# Design review of a minibinder against a Bacillaceae IDEAL domain-containing protein

A tryptophan, set beside a proline in a helix and close to an exposed strand edge, marks the site considered here on the IDEAL domain-containing protein from Bacillaceae. The binder is a minibinder of 74 residues. All structures and outcomes below are computed estimates of the interface and its quality, and none has been checked by experiment.

Target sequence: MKYEISFKENDKGLEVNVPSCISPVAILLMGDIQSNGEPWINLIHKVLKGESSYEECTGNNCTLEIKKDITKIIDNYSEDEEECIIETIELKKIIELWVRKINNI

Starting binder: NLKKRSRIDILQDKAVAEAHAAKSVAKYRARHGDKAIIEVTEPYEEGGYWYVEYAATDENGNLLPASPADEALQ

Backbone model:
């Protein structure tokens, strides 16, 4: 994986640390996805395989604007609506890793 | 489920889904005006999530842009 991702288990569940340049990804994982990443993975896959050129979704915290090459993630409740851009394939890998970790603890 | 979809929201409880739906419909109306056909589902639960689907279409049935990023793909 391109990005260095680490996990920490505590009494409230699983925490993730991501590089500061993609900090909204941590909010997406812990706040929106939690244990069931299938809806997000399916939207991303639909774009990656060319069935759709663009998908947009909003969870409890984050909005994703998904294109084949890059995805924009907006943390709607952070100060100044912090956002990042991440390679769409790398985001999929990170979500898959999170789902494996949270379902095996 | 809508046959065509501009956006899907994936939310953790019904009350949040209802509030988000109302806000999003207002945003679509403001963005696209009175000629847009705006469809929204009732919130529905599946797999622990509450979903709301949105479609904004022109009079010819073409999907309207959901965001500036979608507009840039035009």
């Amino acid at each position: 994986m391109k990005y260095e991702i680490s996990f920490k288990e505590n009494d409230k569940g699983l925490e993730v640390n991501v590089p500061s340049c993609i900090s909204p990804v941590a909010i997406l994982l812990m706040g929106d996805i939690q244990s069931n990443g299938e809806p997000w993975i399916n939207l991303i896959h639909k774009v990656l395989k060319g069935e759709s050129s663009y998908e947009e979704c909003t969870g409890n915290n984050c909005t994703l604007e998904i294109k084949k090459d890059i995805t924009k993630i907006i943390d709607n409740y952070s100060e100044d609506e912090e956002e990042c851009i991440i390679e769409t394939i790398e985001l999929k890998k990170i979500i898959e890793l999170w789902v494996r970790k949270i379902n095996n603890i | 489920n809508l046959k065509k979809r501009s956006r899907i929201d994936i939310l953790q409880d019904k009350a949040v889904a209802e509030a988000h739906a109302a806000k999003s419909v207002a945003k679509y109306r403001a963005r696209h005006g009175d000629k847009a056909i705006i469809e929204v589902t009732e919130p529905y639960e599946e797999g622990g999530y509450w979903y709301v689907e949105y479609a904004a279409t022109d009079e010819n049935g073409n999907l309207l842009p959901a965001s500036p990023a979608d507009e840039a793909l035009q």

In the starting model, the binder's first strand pairs with the target's strand edge, with backbone hydrogen bonds from binder I8 to target E56 and from binder I10 to target T58. Binder L11 and Q12 continue toward the target loop holding G59 and N60, while Y49 and Y51, on the binder's fourth strand, lie against target P39. Each mutant is made from the running best and compared with it, beginning with this design.

1. L11S is predicted to be severely damaging. In the binder's first strand, L11 rests against target G59 and N60, whereas the serine mutant has no reliable bound arrangement. Glycine leaves the target backbone exposed for a neighbouring side chain to cover, and serine is probably too small and polar for that job.

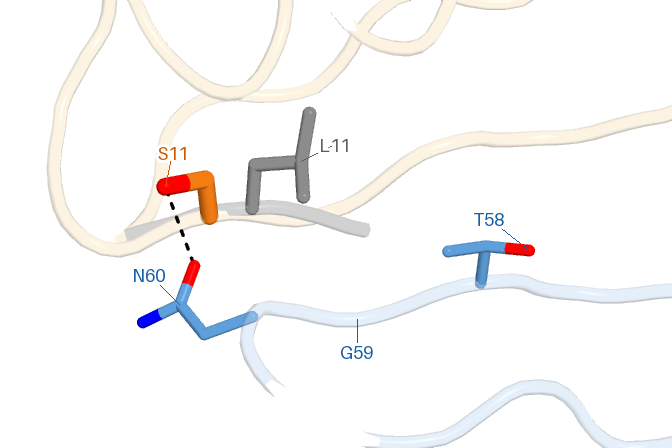
Binder mutation L11S, with the old side chain in gray, the new one in orange, and target T58, G59 and N60 in blue. Here and below, any dashes link polar atoms that lie close in one sampled model; the text counts only contacts that most of the models share.

2. The prediction for I10V is that it is damaging. Besides pairing its backbone with target T58, binder I10 fits its side chain against target P39 and W40. With valine, the placement of the binder becomes uncertain. Valine keeps the branching that suits a strand but is a carbon shorter, which suggests that reach toward the target helix matters.

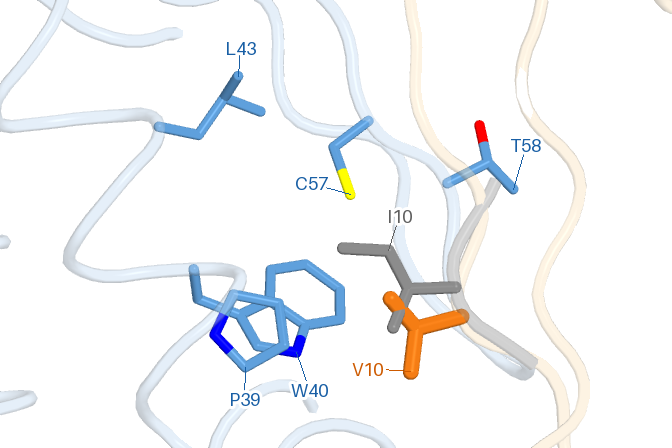
Binder mutation I10V beside target P39, W40, L43, C57 and T58.

3. I8F, also in the first strand, is predicted to be highly damaging. Binder I8 touches target L43 and bonds to the backbone of target E56, but the phenylalanine mutant yields no dependable complex. A rigid ring may be too bulky to fit here while the two backbones stay paired.

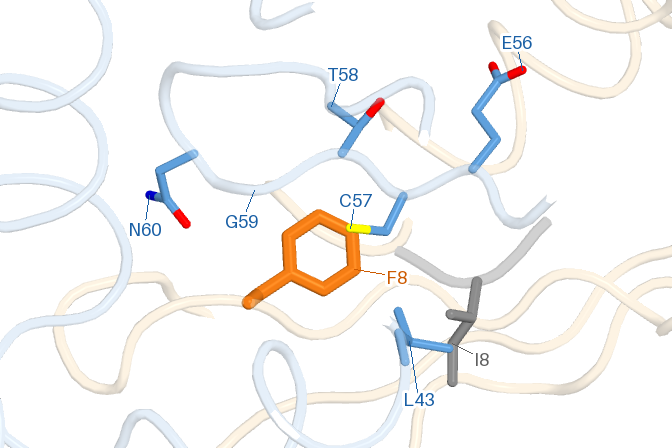
The I8F mutant laid onto the earlier design's pose, near target L43, E56, C57 and T58.

4. With L11F, the predicted effect is damaging. Binder F11 still covers target G59 but gives up leucine's contact with N60. Next door, binder Q12 loses its packing and backbone hydrogen bond with target N60, along with its bond to the backbone of target G31, although binder D9 gains packing against target T58. The ring seems to supply some nonpolar cover at the price of unsettling the adjoining loop.

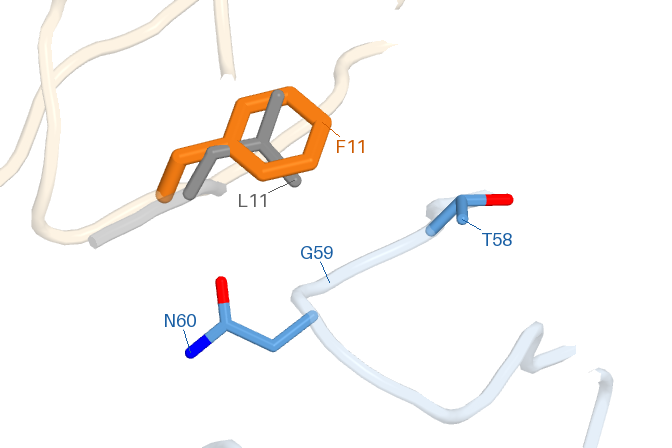
Binder mutation L11F with target T58, G59 and N60.

5. I10L is predicted to be severely damaging. Isoleucine's fit against target P39 and W40 gives way to a model too uncertain to interpret. The two side chains are equal in size, so shape is the likely issue: leucine branches farther from the backbone and is less inclined to form a strand. The starting design remains the running best.

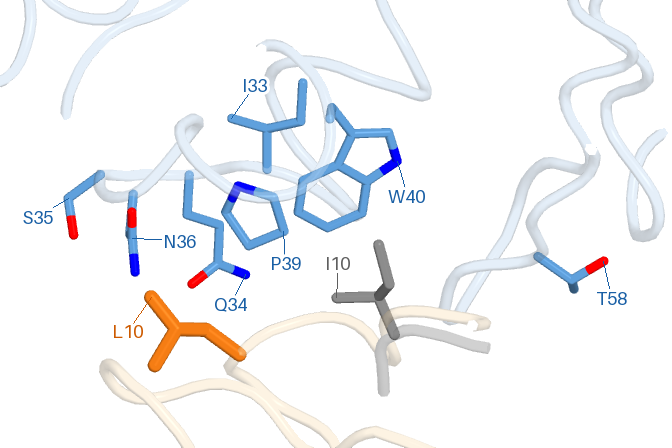
The I10L mutant laid onto the earlier design's pose, with target I33, N36, P39, W40 and T58.

6. D70Q, in the binder's second helix, is predicted to be advantageous. The aspartate has no lasting contact with the target, while glutamine lies against target Y54. A longer, neutral side chain can plausibly reach the aromatic ring and settle there without the cost of stripping water from a charge. This mutant becomes the running best, and Q70 is carried forward.

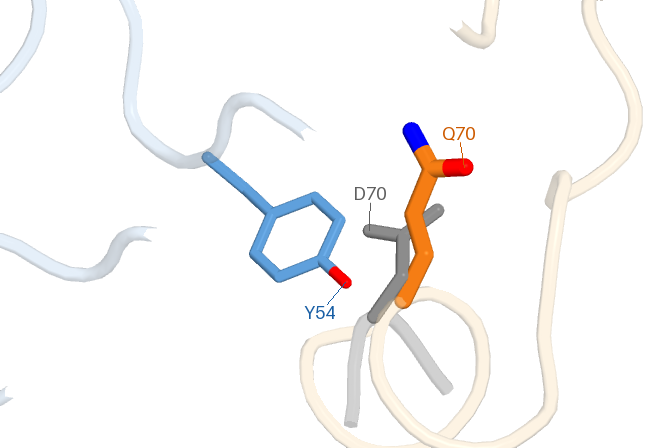
Binder mutation D70Q next to target Y54.

7. For L11G, the prediction is strongly damaging. The side chain that covers target G59 and N60 is gone altogether, and the binder can no longer be placed with confidence. As with serine, lost packing is a likely cause, and glycine may also loosen this end of the strand.

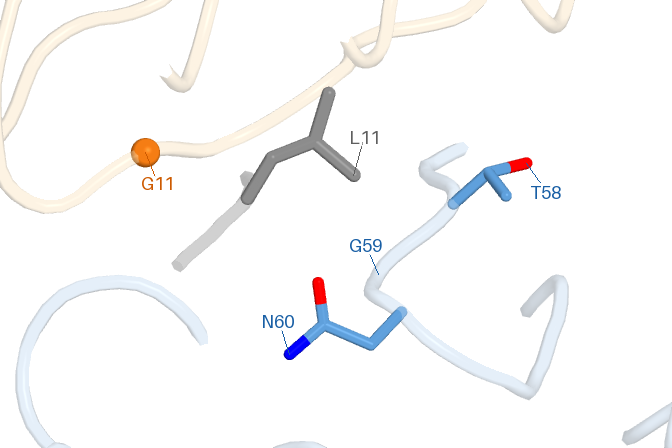
Binder mutation L11G alongside target T58, G59 and N60.

8. Q70V is predicted to be tolerated, with no clear gain or loss. In place of glutamine's contact with target Y54, valine only grazes target T63, N76 and E81. The contacts do not explain the even result, but it hints that removing aspartate matters more at this position than touching the tyrosine. The running best keeps Q70.

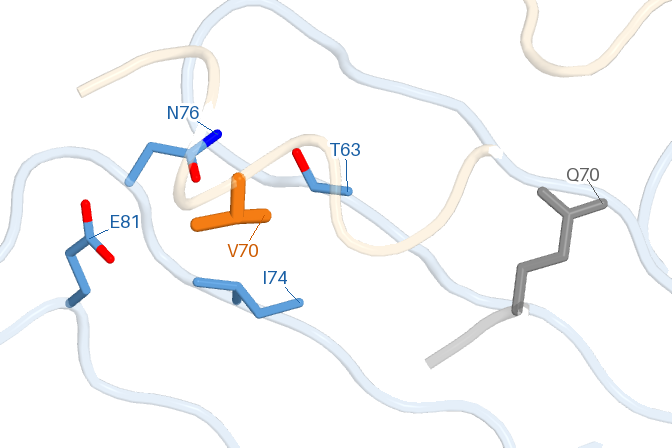
Binder mutation Q70V, with the old binder laid onto the new pose, near target T63, I74, N76 and E81.

9. In the binder's fourth strand, Y49S is predicted to be damaging. In the running best, this tyrosine hydrogen bonds to the backbone of target I33 and N36 and lays its ring against target N36, P39 and W40. Serine manages only a hydrogen bond to N36. Binder Q12 also loses its bond to the backbone of target D32, while binder D9 gains contact with target T58. Tyrosine appears to suit this spot because it both covers the start of the helix and reaches polar backbone groups.

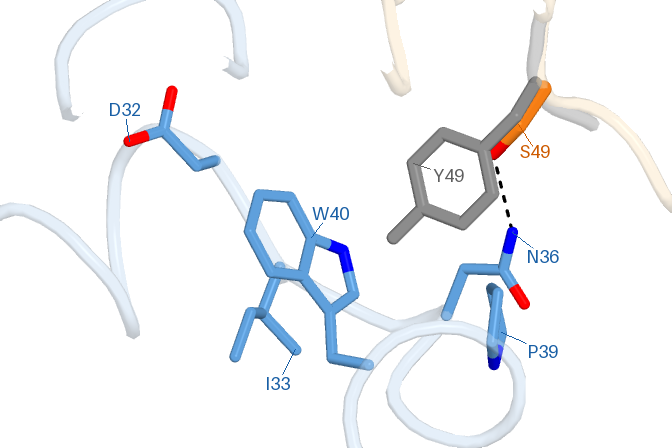
Binder mutation Y49S among target D32, I33, N36, P39 and W40.

10. D9Y is predicted to be very damaging. Binder D9, between the two isoleucines of the first strand, hydrogen bonds to the backbone of target T58, and the tyrosine mutant has no trustworthy docked structure. The cause could be the lost bond or a large ring crowding the paired strands, and this mutant cannot separate the two.

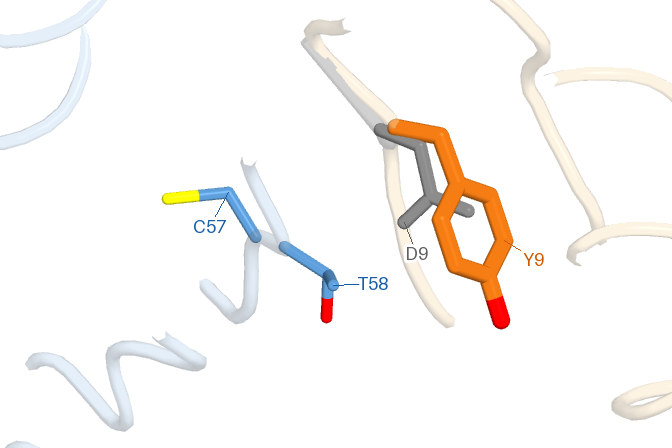
Binder mutation D9Y beside target C57 and T58.

11. A severely damaging effect is predicted for I10A. In the running best, binder I10 nestles among target P39, W40 and C57, while with alanine no convincing complex forms. A methyl group presumably leaves most of that space empty. Taken with valine and leucine, this points to a need for both the length and the branching pattern of isoleucine.

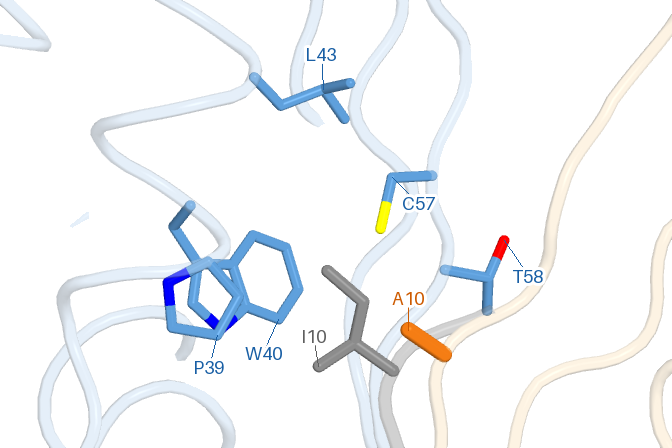
Binder mutation I10A with target P39, W40, L43, C57 and T58.

12. L11Y is predicted to be highly damaging. Leucine's packing against target G59 and N60 has no counterpart that can be read from the mutant's uncertain model. The setback is larger than that from phenylalanine, so the added hydroxyl may bring extra length or polarity to a place where a ring already fits poorly.

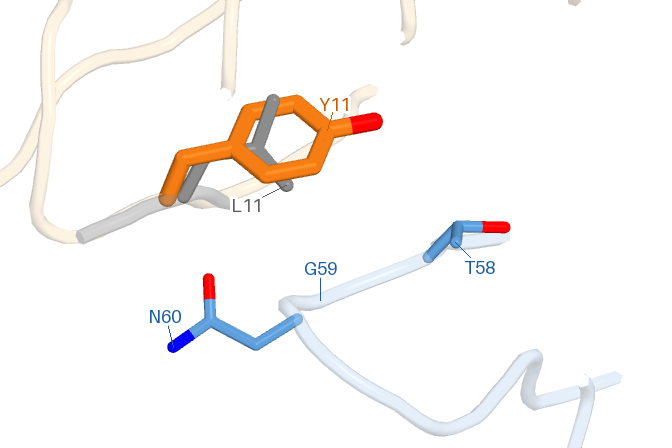
Binder mutation L11Y near target T58, G59 and N60.

13. R7G, early in the binder's first strand, is predicted to be advantageous. Arginine lies against target E56, which glycine hardly contacts. Instead, K27 and Y28 of the binder's first helix gain a salt bridge and a hydrogen bond, respectively, to that glutamate. Binder I8 shifts its packing from target L43 to C57, and binder Q12 loses hydrogen bonds to target G31 and N60. Although glycine seldom favors a strand, removing the long arginine seems to give the helix access to target E56. G7 joins Q70 in the new running best.

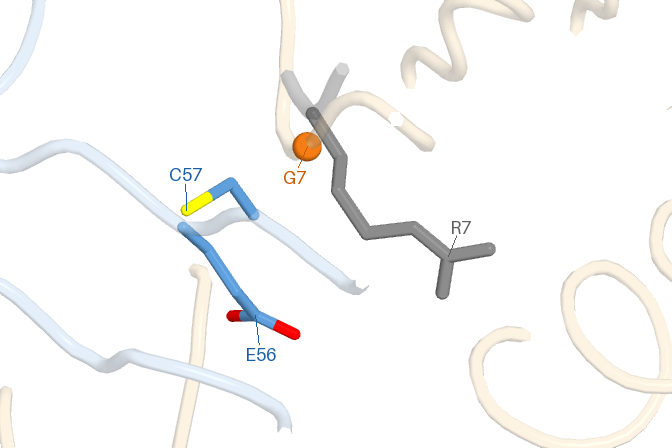
Binder mutation R7G beside target E56 and C57.

14. Y51K is predicted to be tolerated, coming out level with the running best. Both tyrosine and lysine reach from the binder's fourth strand to target P39. The nonpolar stem of lysine can probably stand in for the ring at this contact. With no benefit, the mutation is not kept.

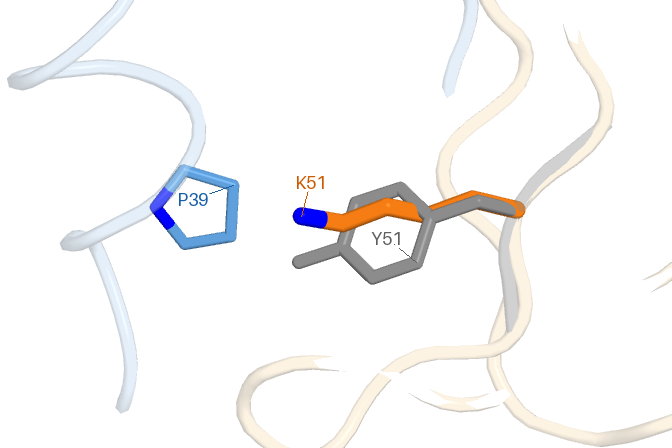
Binder mutation Y51K next to target P39.

15. The prediction for S6N, in the first strand, is damaging. Serine only brushes target Y54 and E56, and asparagine only E56, so the main changes lie elsewhere. Binder R31 loses its salt bridge to target E56, and binder A66 loses contact with target Y54 as binder L73 gains it. Binder Y49 trades packing against target W40 for a hydrogen bond. The larger side chain may nudge the binder out of position, though its own contacts do not account for the result.

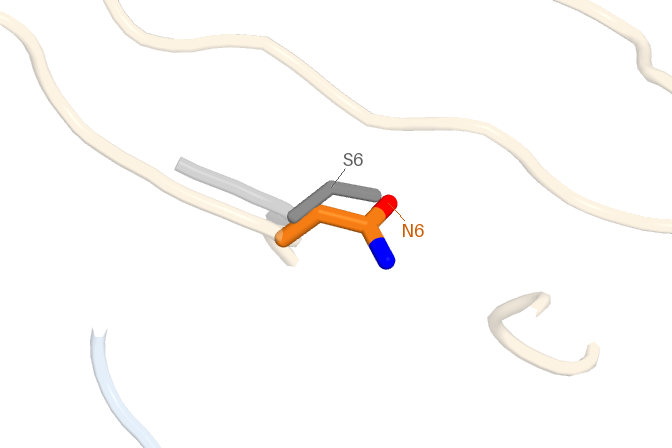
Binder mutation S6N, with no target residue close enough to be drawn.

16. L11D is predicted to be severely damaging. Where leucine covers target G59 and N60, aspartate makes only a glancing contact with N60. Also lost are the salt bridge from binder R31 to target E56 and the hydrogen bonds from binder G47 to target N36 and from binder Y49 to target I33. New contacts from binder I8, D9 and Y54, to target L43, T58 and E56 respectively, do not compensate. Like the other substitutions here, this suggests that the target loop prefers a medium-sized nonpolar partner.

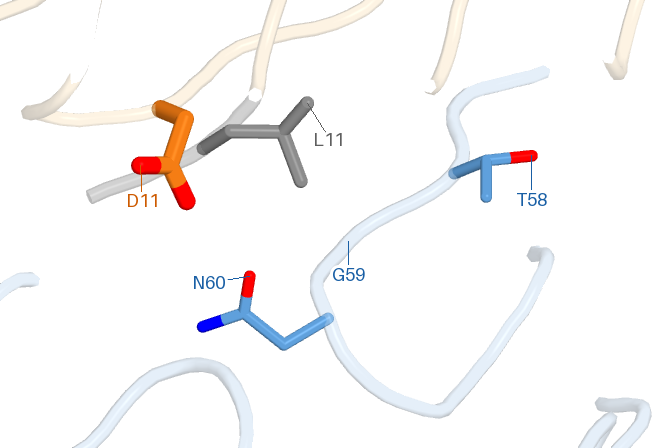
Binder mutation L11D with target T58, G59 and N60.

17. Y51R is predicted to be tolerated, making little difference. Arginine preserves tyrosine's contact with target P39, although binder I10 loses touch with target C57 and binder L73 with target K67. As with lysine, a long side chain appears sufficient to cover the proline. Y51 stays in the running best.

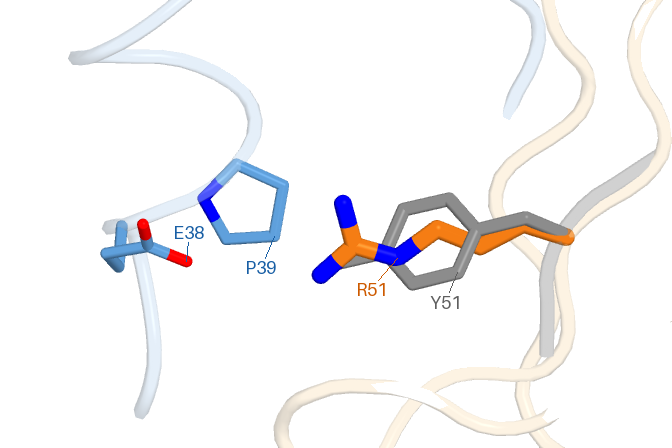
Binder mutation Y51R beside target E38 and P39.

18. In the loop after the binder's first strand, Q12D is predicted to be neutral. In the running best, glutamine simply rests against target N60. Aspartate hydrogen bonds to that residue instead, while binder L11 loses its own contact with it. The new bond may offset the lost packing, and the mutation is not carried forward.

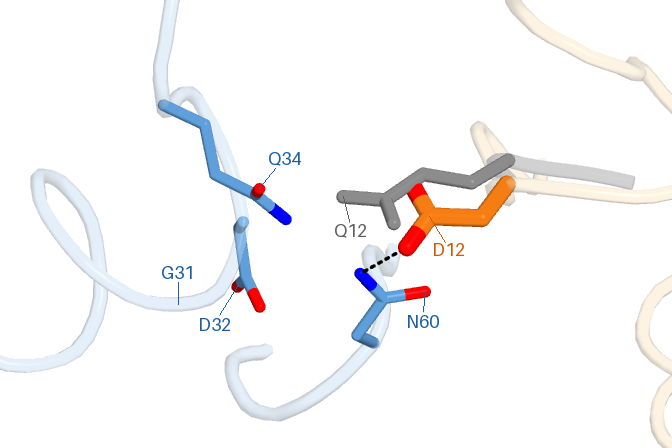
Binder mutation Q12D among target G31, D32, Q34 and N60.

19. S67Q is predicted to be tolerated, without any clear benefit. Serine, in a binder loop, hydrogen bonds to target Y54, whereas glutamine finds no consistent partner, and binder L73 also parts from target K67. These contacts seem to add little, perhaps because water readily replaces them. The running best is unchanged.

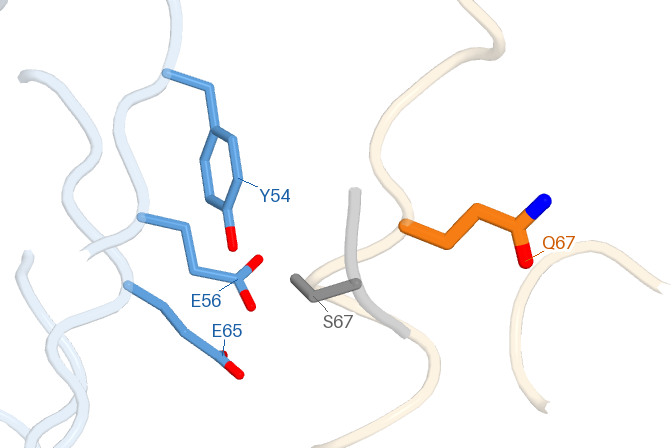
Binder mutation S67Q near target Y54, E56 and E65.

The best design overall carries R7G and D70Q. Its interface is modelled with confidence and is predicted to be far better than that of the starting design.

Final binder: NLKKRSGIDILQDKAVAEAHAAKSVAKYRARHGDKAIIEVTEPYEEGGYWYVEYAATDENGNLLPASPAQEALQ

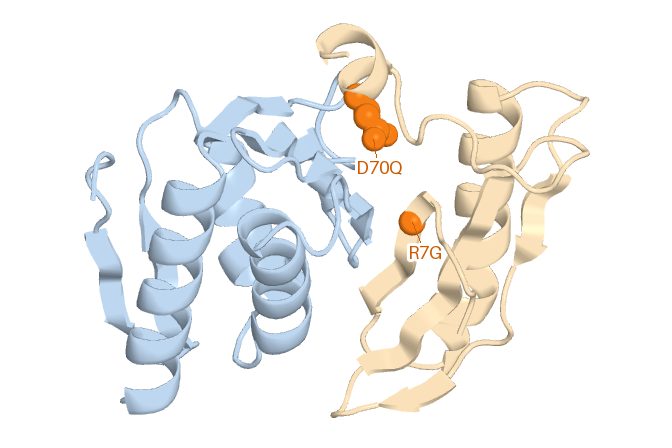
The whole final complex, with the target in pale blue, the binder in pale orange, and the changes from the start, R7G and D70Q, as orange spheres.

Against this target, the predictions favor a binder strand that pairs with the backbone of target E56 and T58 and carries closely fitted aliphatic side chains. They favor isoleucine at binder position 10, against target P39, W40 and C57, and leucine at position 11, over target G59 and N60, with isoleucine preferred to phenylalanine at position 8. Tyrosine at binder position 49 completes this core by combining ring packing with hydrogen bonds to the target backbone.

Around the core, the predictions favor glycine over arginine at binder position 7, apparently leaving room for binder K27, Y28 and R31 to meet target E56. At binder position 70, a neutral residue such as glutamine or valine is preferred to aspartate. There is latitude at binder position 51, which accepts lysine or arginine, at position 12, which accepts aspartate, and at position 67, which accepts glutamine. The changes they disfavor in the binder are aromatic rings at positions 8, 9 and 11, a shorter or differently branched side chain at 10, a small or charged one at 11, serine at 49 and asparagine at 6.